# Fitting a minibinder to a helical face of SecA

How do you cover a surface that is greasy in some places and charged in others? Burying nonpolar side chains favors binding, but burying a polar group costs energy unless it finds a partner. This mostly helical site on the bacterial preprotein translocase subunit SecA presents both kinds of chemistry side by side.

Target sequence: MIGTVLKKVIGSKNERDLKKLQPLVACINDLEAEVNKLKDHQLQAKTPEFKERIERGEPLDEILPEAFAVVRETSRRVLGERHFDAQLIGGIVLHKGKIAEMKTGEGKTLASTLPAYINALK

Starting 68-residue minibinder: MKKLKKLKKIIKKSKNPEIMEKVLKILLKIFKDEDIDDPDTVKNIIKSFPVIAYLFGDEDFKEILKEV

The two are predicted to dock like this:
Amino acid sequence: MIGTVLKKVIGSKNERDLKKLQPLVACINDLEAEVNKLKDHQLQAKTPEFKERIERGEPLDEILPEAFAVVRETSRRVLGERHFDAQLIGGIVLHKGKIAEMKTGEGKTLASTLPAYINALK
Amino acid sequence: MKKLKKLKKIIKKSKNPEIMEKVLKILLKIFKDEDIDDPDTVKNIIKSFPVIAYLFGDEDFKEILKEV
């Protein structure tokens, strides 16, 4: 019976795993107003702040929502392109080492900025 | 292929070349399942750089977008 439940869960697991990411996406979105108000130098100052927090032992999961909010605002300013929720989810999935089904277009470009930035902090 | 070599040259002249080389390695791993000879894949990698470079204090990477 475990094998049958596992097959249902594996098919439903991708959907349930994505739904479990919604609170994290909401957290990133809740930071948007605050991050939008930052001047350019304040936005850039987040990088040494995040590096310092990592050095002090703060878990990456605690930094992740702020880091992604910062990348989204930076992409909006630098490229004129704001991450949609699906692209934030894609970035989280790529960060966890899973395959994101974003094989075409500019969505994978924006999604990839998220894990690339957070891994470059380490 | 020409664009990737140009990107590598720009990285070596950048404000933080060691960090940008690390970023390139990370992006190549993210796109590893795509044909790296595909011009669209290289354009996507190049487009990602100015965002990350900006956050590391290197605003000059915007010029890379003009080559795409």

The binder's helix 2 lies along target residues from K108 to K122. Its helix 3 runs from target T109 to a patch around V70, T74 and Y117, with helix 4 at the rim.

All structures and binding changes here are computational predictions, unconfirmed by measurement. A script picks the mutations, always in the binder, and each design is compared with the parent sequence, the best so far.

## Helix 2 and the rim

Problem: Is predicted binding lower or higher after N44->Q, F56->W, E59->D and L65->Y?

Solution: Neither; it is essentially the same, and the parent sequence stays. Binder Q44 and D59 preserve the hydrogen bonds to target T109 and Q44, respectively. The larger W56 trades target Y117 for K51 and L121, while Y65 makes no lasting contact. Similar chemistry seems to do similar work.

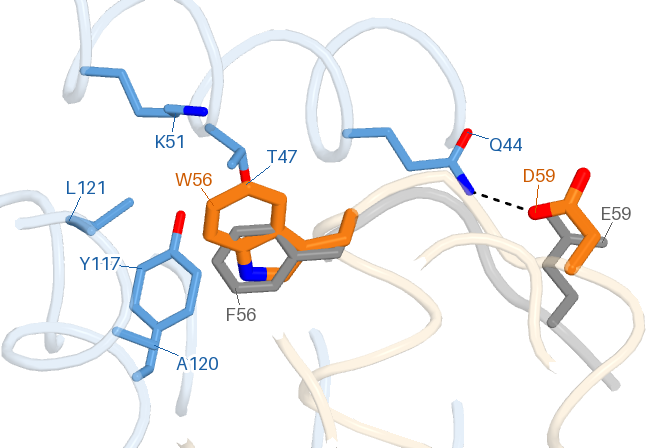
F56->W and E59->D near target Q44, T47, Y117 and L121, with old side chains gray, new ones orange and target residues blue. Dashes in these pictures mark polar contacts in a single prediction; the description keeps to bonds found in a majority of the models.

Problem: If we introduce K22->V, I26->H, S48->V and K62->E, should we expect better binding?

Solution: No, expect no meaningful change, so none is kept. V22 loses the hydrogen bond to target K122's backbone, and H26 lets go of target A120. V48 replaces hydrogen bonds with packing against target T109 and T113, while E62 only grazes target V78. New packing may offset the losses.

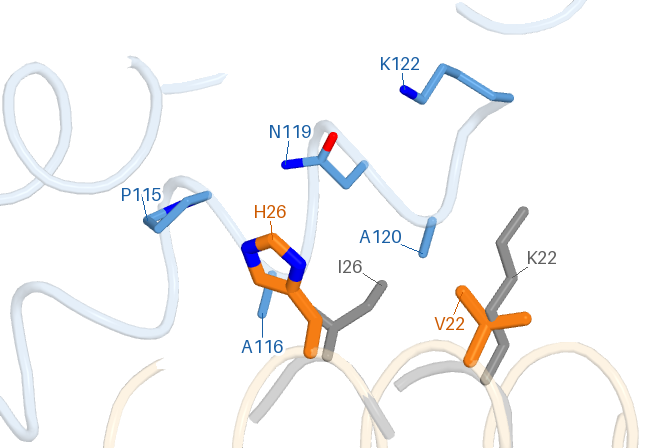
I26->H and K22->V beside target A116, N119, A120 and K122.

Problem: Could you say whether the binder is predicted to attach better after L27->M?

Solution: No, about as before, and leucine stays. The flexible methionine rests on target S112 instead of A116, apparently an even trade between nonpolar side chains.

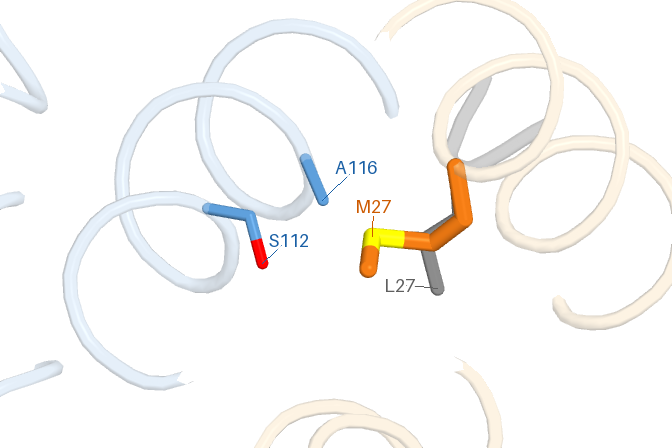
L27->M beside target S112 and A116.

Problem: Briefly, what do I26->M, F31->N, Y54->K and E59->Y do to predicted binding?

Solution: Essentially nothing, and the parent sequence stands. M26 keeps isoleucine's partners, while N31 swaps packing for a hydrogen bond to target T109. K54 gives up the ring's broad coverage but forms a salt bridge with target D40, perhaps compensating. Y59 loses the hydrogen bond to target Q44.

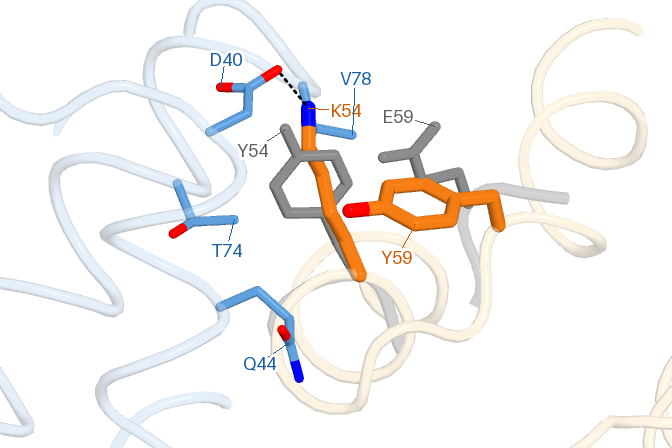
Y54->K and E59->Y near target D40, Q44, T74 and V78.

## Along helix 3

Problem: Does predicted binding go down or up with Y54->G?

Solution: Neither, and tyrosine stays. Glycine abandons the ring's contacts with target D40, T74 and V78 and only brushes Q44. Binder V51 now reaches target V78, but the contacts hardly explain why losing so much costs so little.

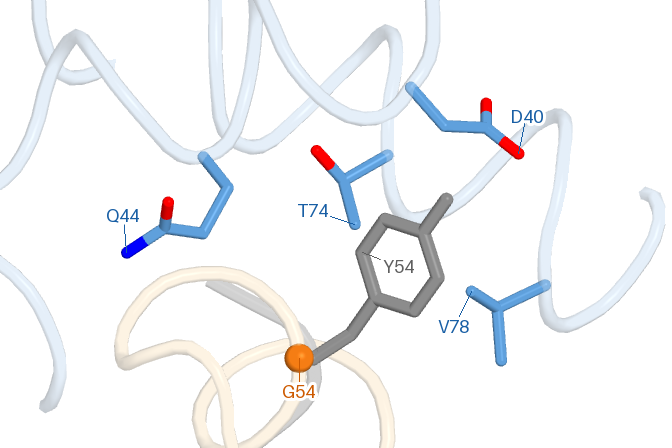
Y54->G opposite target D40, Q44, T74 and V78.

Problem: Should we expect an improvement from K22->V, S48->A, Y54->F and L65->F?

Solution: No, expect much the same binding, so these are set aside. F54 keeps the ring's packing without the hydroxyl's bond to target D40. V22 and A48 shed their hydrogen bonds, while F65 gains target L79. Together, those polar contacts look replaceable.

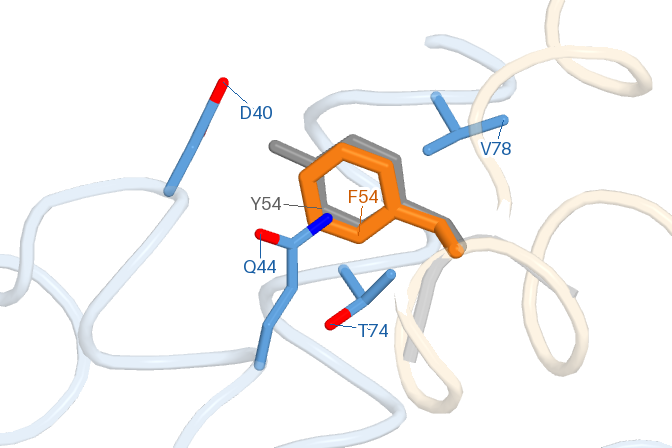
Y54->F against target D40, Q44, T74 and V78.

Problem: Would you say the modelled binder attaches better after L27->I, K47->E, I52->V and L55->Y?

Solution: No, it attaches far less well, and the parent sequence stays. E47 loses lysine's salt bridges and brings a negative charge toward target E81 and E106. Y55 puts a bulky polar ring in leucine's greasy niche, bonding to target T74 but losing L43 and the backbone bond to T47. V52 loses its contacts, while I27 still touches target A116. Repulsion and poor fit are plausible causes, though neither is isolated.

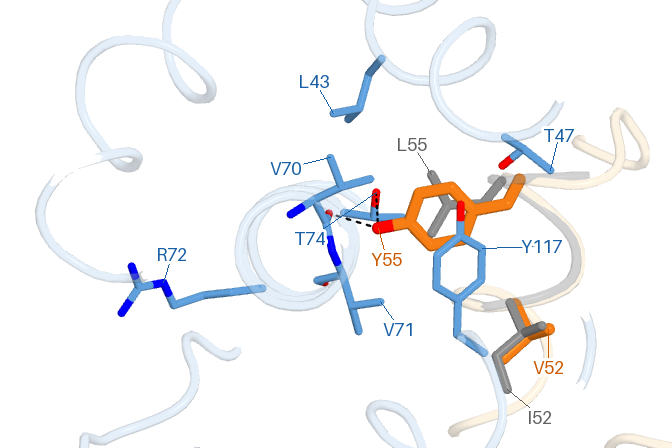
L55->Y and I52->V near target L43, T47, V70, T74 and Y117.

Problem: In short, K47->Y and predicted binding?

Solution: No real effect, so lysine stays. Tyrosine still lies against target L79 and T109, and a hydrogen bond to E81 replaces the salt bridges. A positive charge therefore seems optional here.

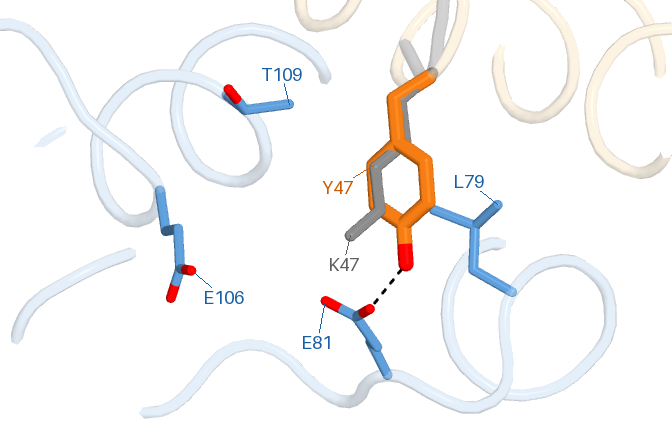
K47->Y among target L79, E81, E106 and T109.

Problem: Is computed binding weaker or stronger after I52->L?

Solution: Essentially the same, and the mutation is dropped. Leucine keeps target Y117 and exchanges A116 for T113, suggesting that this spot accepts either shape.

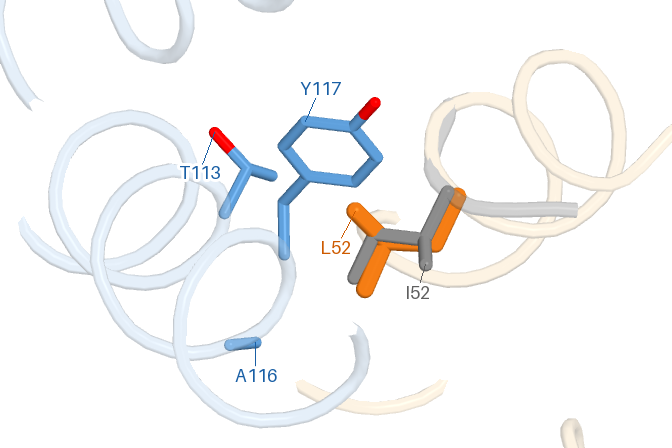
I52->L beside target T113, A116 and Y117.

## Helix 4 and the nonpolar patch

Problem: If we introduce K62->I, should we expect the binder to improve?

Solution: Yes, improvement is expected, and this becomes the parent sequence. Oddly, lysine touches target V78 while isoleucine has no lasting target contact. Elsewhere, binder I30 gains a backbone hydrogen bond to target K108, and binder E34 and S48 reach target T104 and T113, while helix 2 loses some packing around target A120. The benefit may be indirect, through how the binder sits.

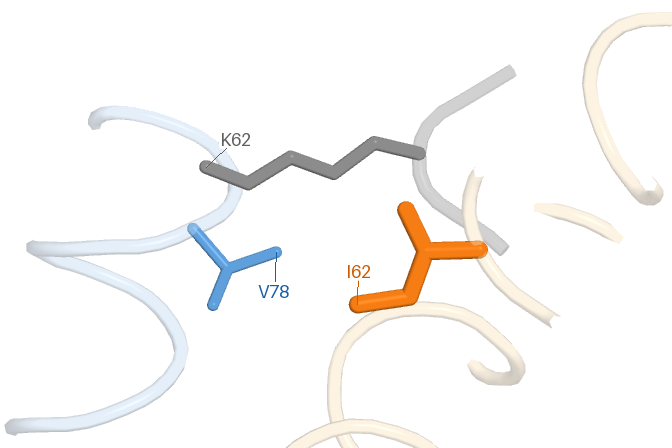
K62->I near target V78.

Problem: Could you say whether Y54->F alone is predicted to make the binder attach better?

Solution: No, about as before, so it is not adopted. Phenylalanine loses the hydrogen bond to target D40 and adds packing against L43, apparently a balanced exchange.

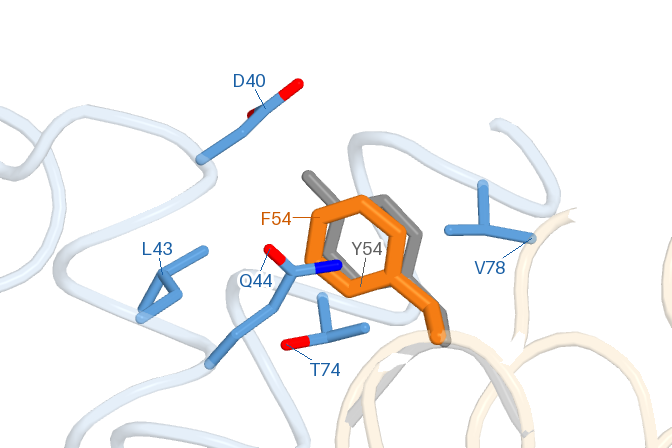
Y54->F among target D40, L43, Q44, T74 and V78.

Problem: Briefly, how do V23->A, I26->T, I52->V and Y54->F affect predicted binding?

Solution: They improve it, and all enter the parent sequence. Where I26 touches only target N119, threonine hydrogen-bonds to it and also meets P115 and A116, suiting this half-polar spot. A23 remains marginal, V52 keeps target A116 but loses Y117, and F54 again reaches target L43. Smaller side chains may let the helices settle closer, but no mutation can claim the credit alone.

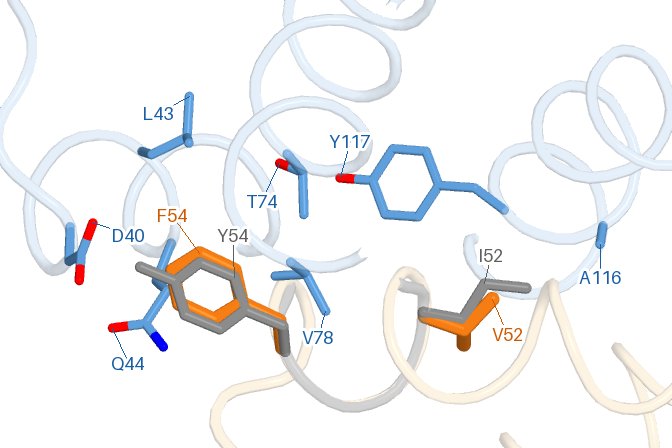
Y54->F and I52->V near target L43, T74, V78, A116 and Y117.

Problem: Is predicted binding lower or higher after K22->I, N44->L, L55->Q and F56->N?

Solution: Far lower, and the parent sequence stays. No reliable bound arrangement emerges, so the new contacts are unknown. In the parent, L55 and F56 cover a largely nonpolar patch including target V70, V71, Y117 and L121, which polar amides would probably suit poorly. I22 and L44 also remove side chains able to hydrogen-bond.

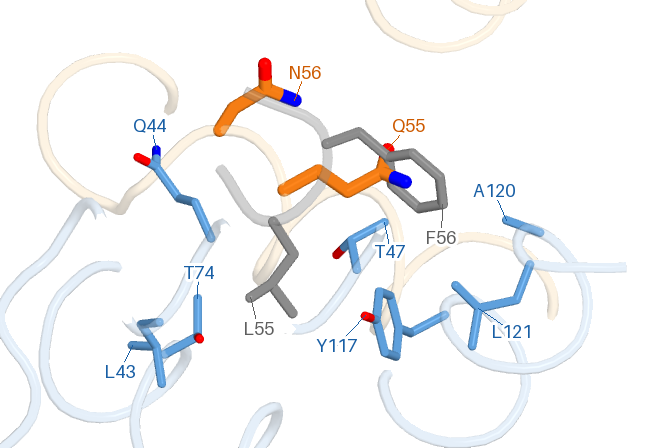
L55->Q and F56->N, laid onto the parent's pose, near target L43, T47, T74, Y117 and L121.

Problem: Should we expect L27->V, E34->I, L55->I and F56->L to improve binding?

Solution: No, expect a decline, so none is kept. I55 loses target L43, and L56 retains only target T47, leaving Y117, A120 and L121. I34 forfeits the salt bridge to target K108, and V27 only skims target S112 and A116. Staying nonpolar at 55 and 56 may not suffice without the right size and shape, although the other mutations could be responsible.

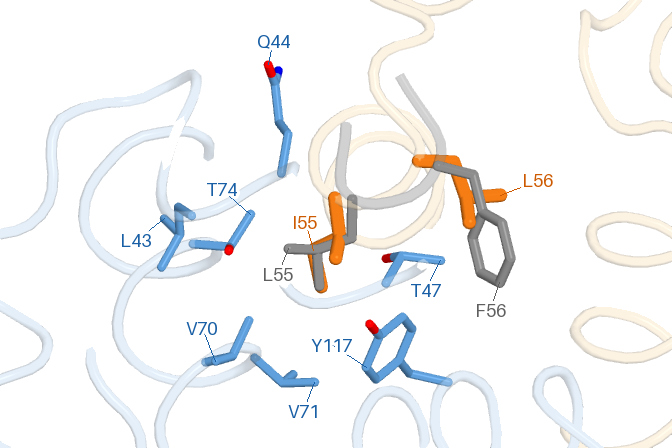
L55->I and F56->L beside target L43, T47, V70, T74 and Y117.

## The T109 region and neighboring helices

Problem: Would you say the binder is predicted to attach better after K5->E, D38->N, N44->R and S48->A?

Solution: Yes, it attaches better, and this is the new parent sequence. R44 stays against target T109 without asparagine's hydrogen bond, A48 keeps target T113, and binder K29 now reaches target I99. Positions 5 and 38 make no lasting target contact before or after. These small shifts do not clearly explain the gain.

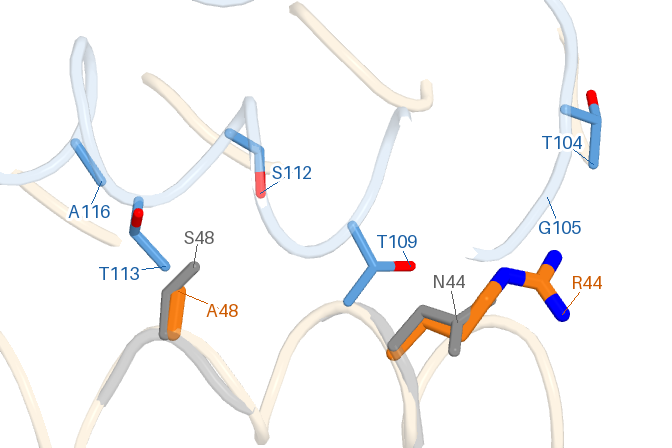
S48->A and N44->R near target T109, S112 and T113.

Problem: In short, E34->N, R44->K, K47->R and F54->P, and predicted binding?

Solution: They impair it severely, and the parent sequence stays. The binder shifts position. N34 loses target T104 and K108, R47 loses the salt bridge to target E81, and K44 only grazes target T109. P54 retains just target T74. Since glycine is tolerated at 54 in an earlier design, proline's distortion of the helix is a likelier contributor than the missing ring.

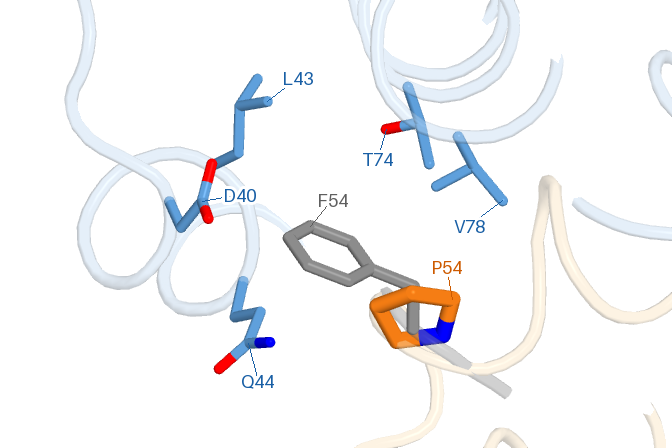
F54->P opposite target D40, L43, Q44, T74 and V78.

Problem: Does computed binding fall or rise after I11->V, R44->K, P50->A and F54->Y?

Solution: It falls sharply, so these are discarded. A50 loses proline's contact with target L79, and Y54 loses target D40 and L43. K44 still meets target T109, and position 11 remains off the interface. The drop exceeds what these contacts readily explain. R44->K also appears in the previous design, but is never tested alone.

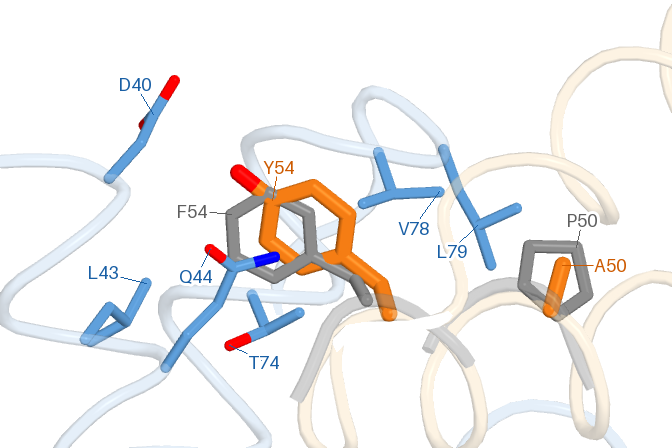
F54->Y and P50->A near target D40, L43, V78 and L79.

Problem: If we introduce T26->I, I30->L, R44->N and F54->Y, should we expect an improvement?

Solution: No, expect a decline, and the parent sequence stands. I26 loses the hydrogen bond to target N119 and the packing against P115 and A116, while L30 loses side-chain packing with target K108. N44 and Y54 regain hydrogen bonds to target T109 and D40, though Y54 gives up L43. The looser fit along helix 2 may outweigh those restored bonds.

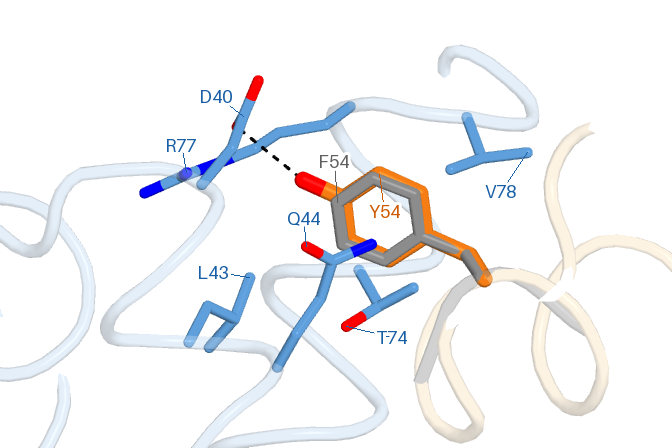
F54->Y beside target D40, L43, Q44, T74 and V78.

## What this target wants

The best design carries K5->E, V23->A, I26->T, D38->N, N44->R, S48->A, I52->V, Y54->F and K62->I. It has a confidently modelled interface and is predicted to bind far better than the start.

Final sequence: MKKLEKLKKIIKKSKNPEIMEKALKTLLKIFKDEDIDNPDTVKRIIKAFPVVAFLFGDEDFIEILKEV

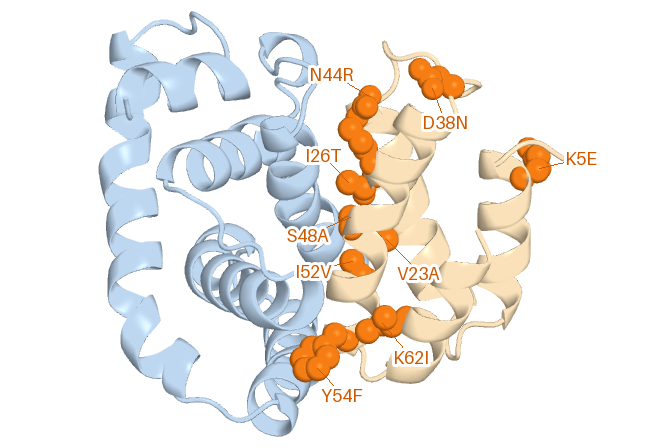
The final complex, with the target pale blue, the binder pale orange and side chains that differ from the start as orange spheres.

The predictions favor a nonpolar center on binder helix 3: leucine at 55 against target L43, V70, V71 and Y117, a large aromatic at 56, and P50 and V51 over target L79. Position 54 holds phenylalanine but tolerates considerable variety. On helix 2, they favor I30 against target L94 and P115, and a small, hydrogen-bonding threonine at 26 beside target N119.

Around that center, the favored pattern is binder E34 paired with target K108, lysine or tyrosine at 47 facing target E81, arginine at 44 over target T109, and compact side chains at 48 and 52. Isoleucine at 62 is the only mutation predicted to help on its own, despite making no lasting target contact.

The predictions argue against polar or reshaped side chains at 55, shrinking 56, an acid at 47, losing E34's charge and proline at 54. Each of these warnings comes from designs with several mutations, so they describe likely risks whose individual costs remain unknown.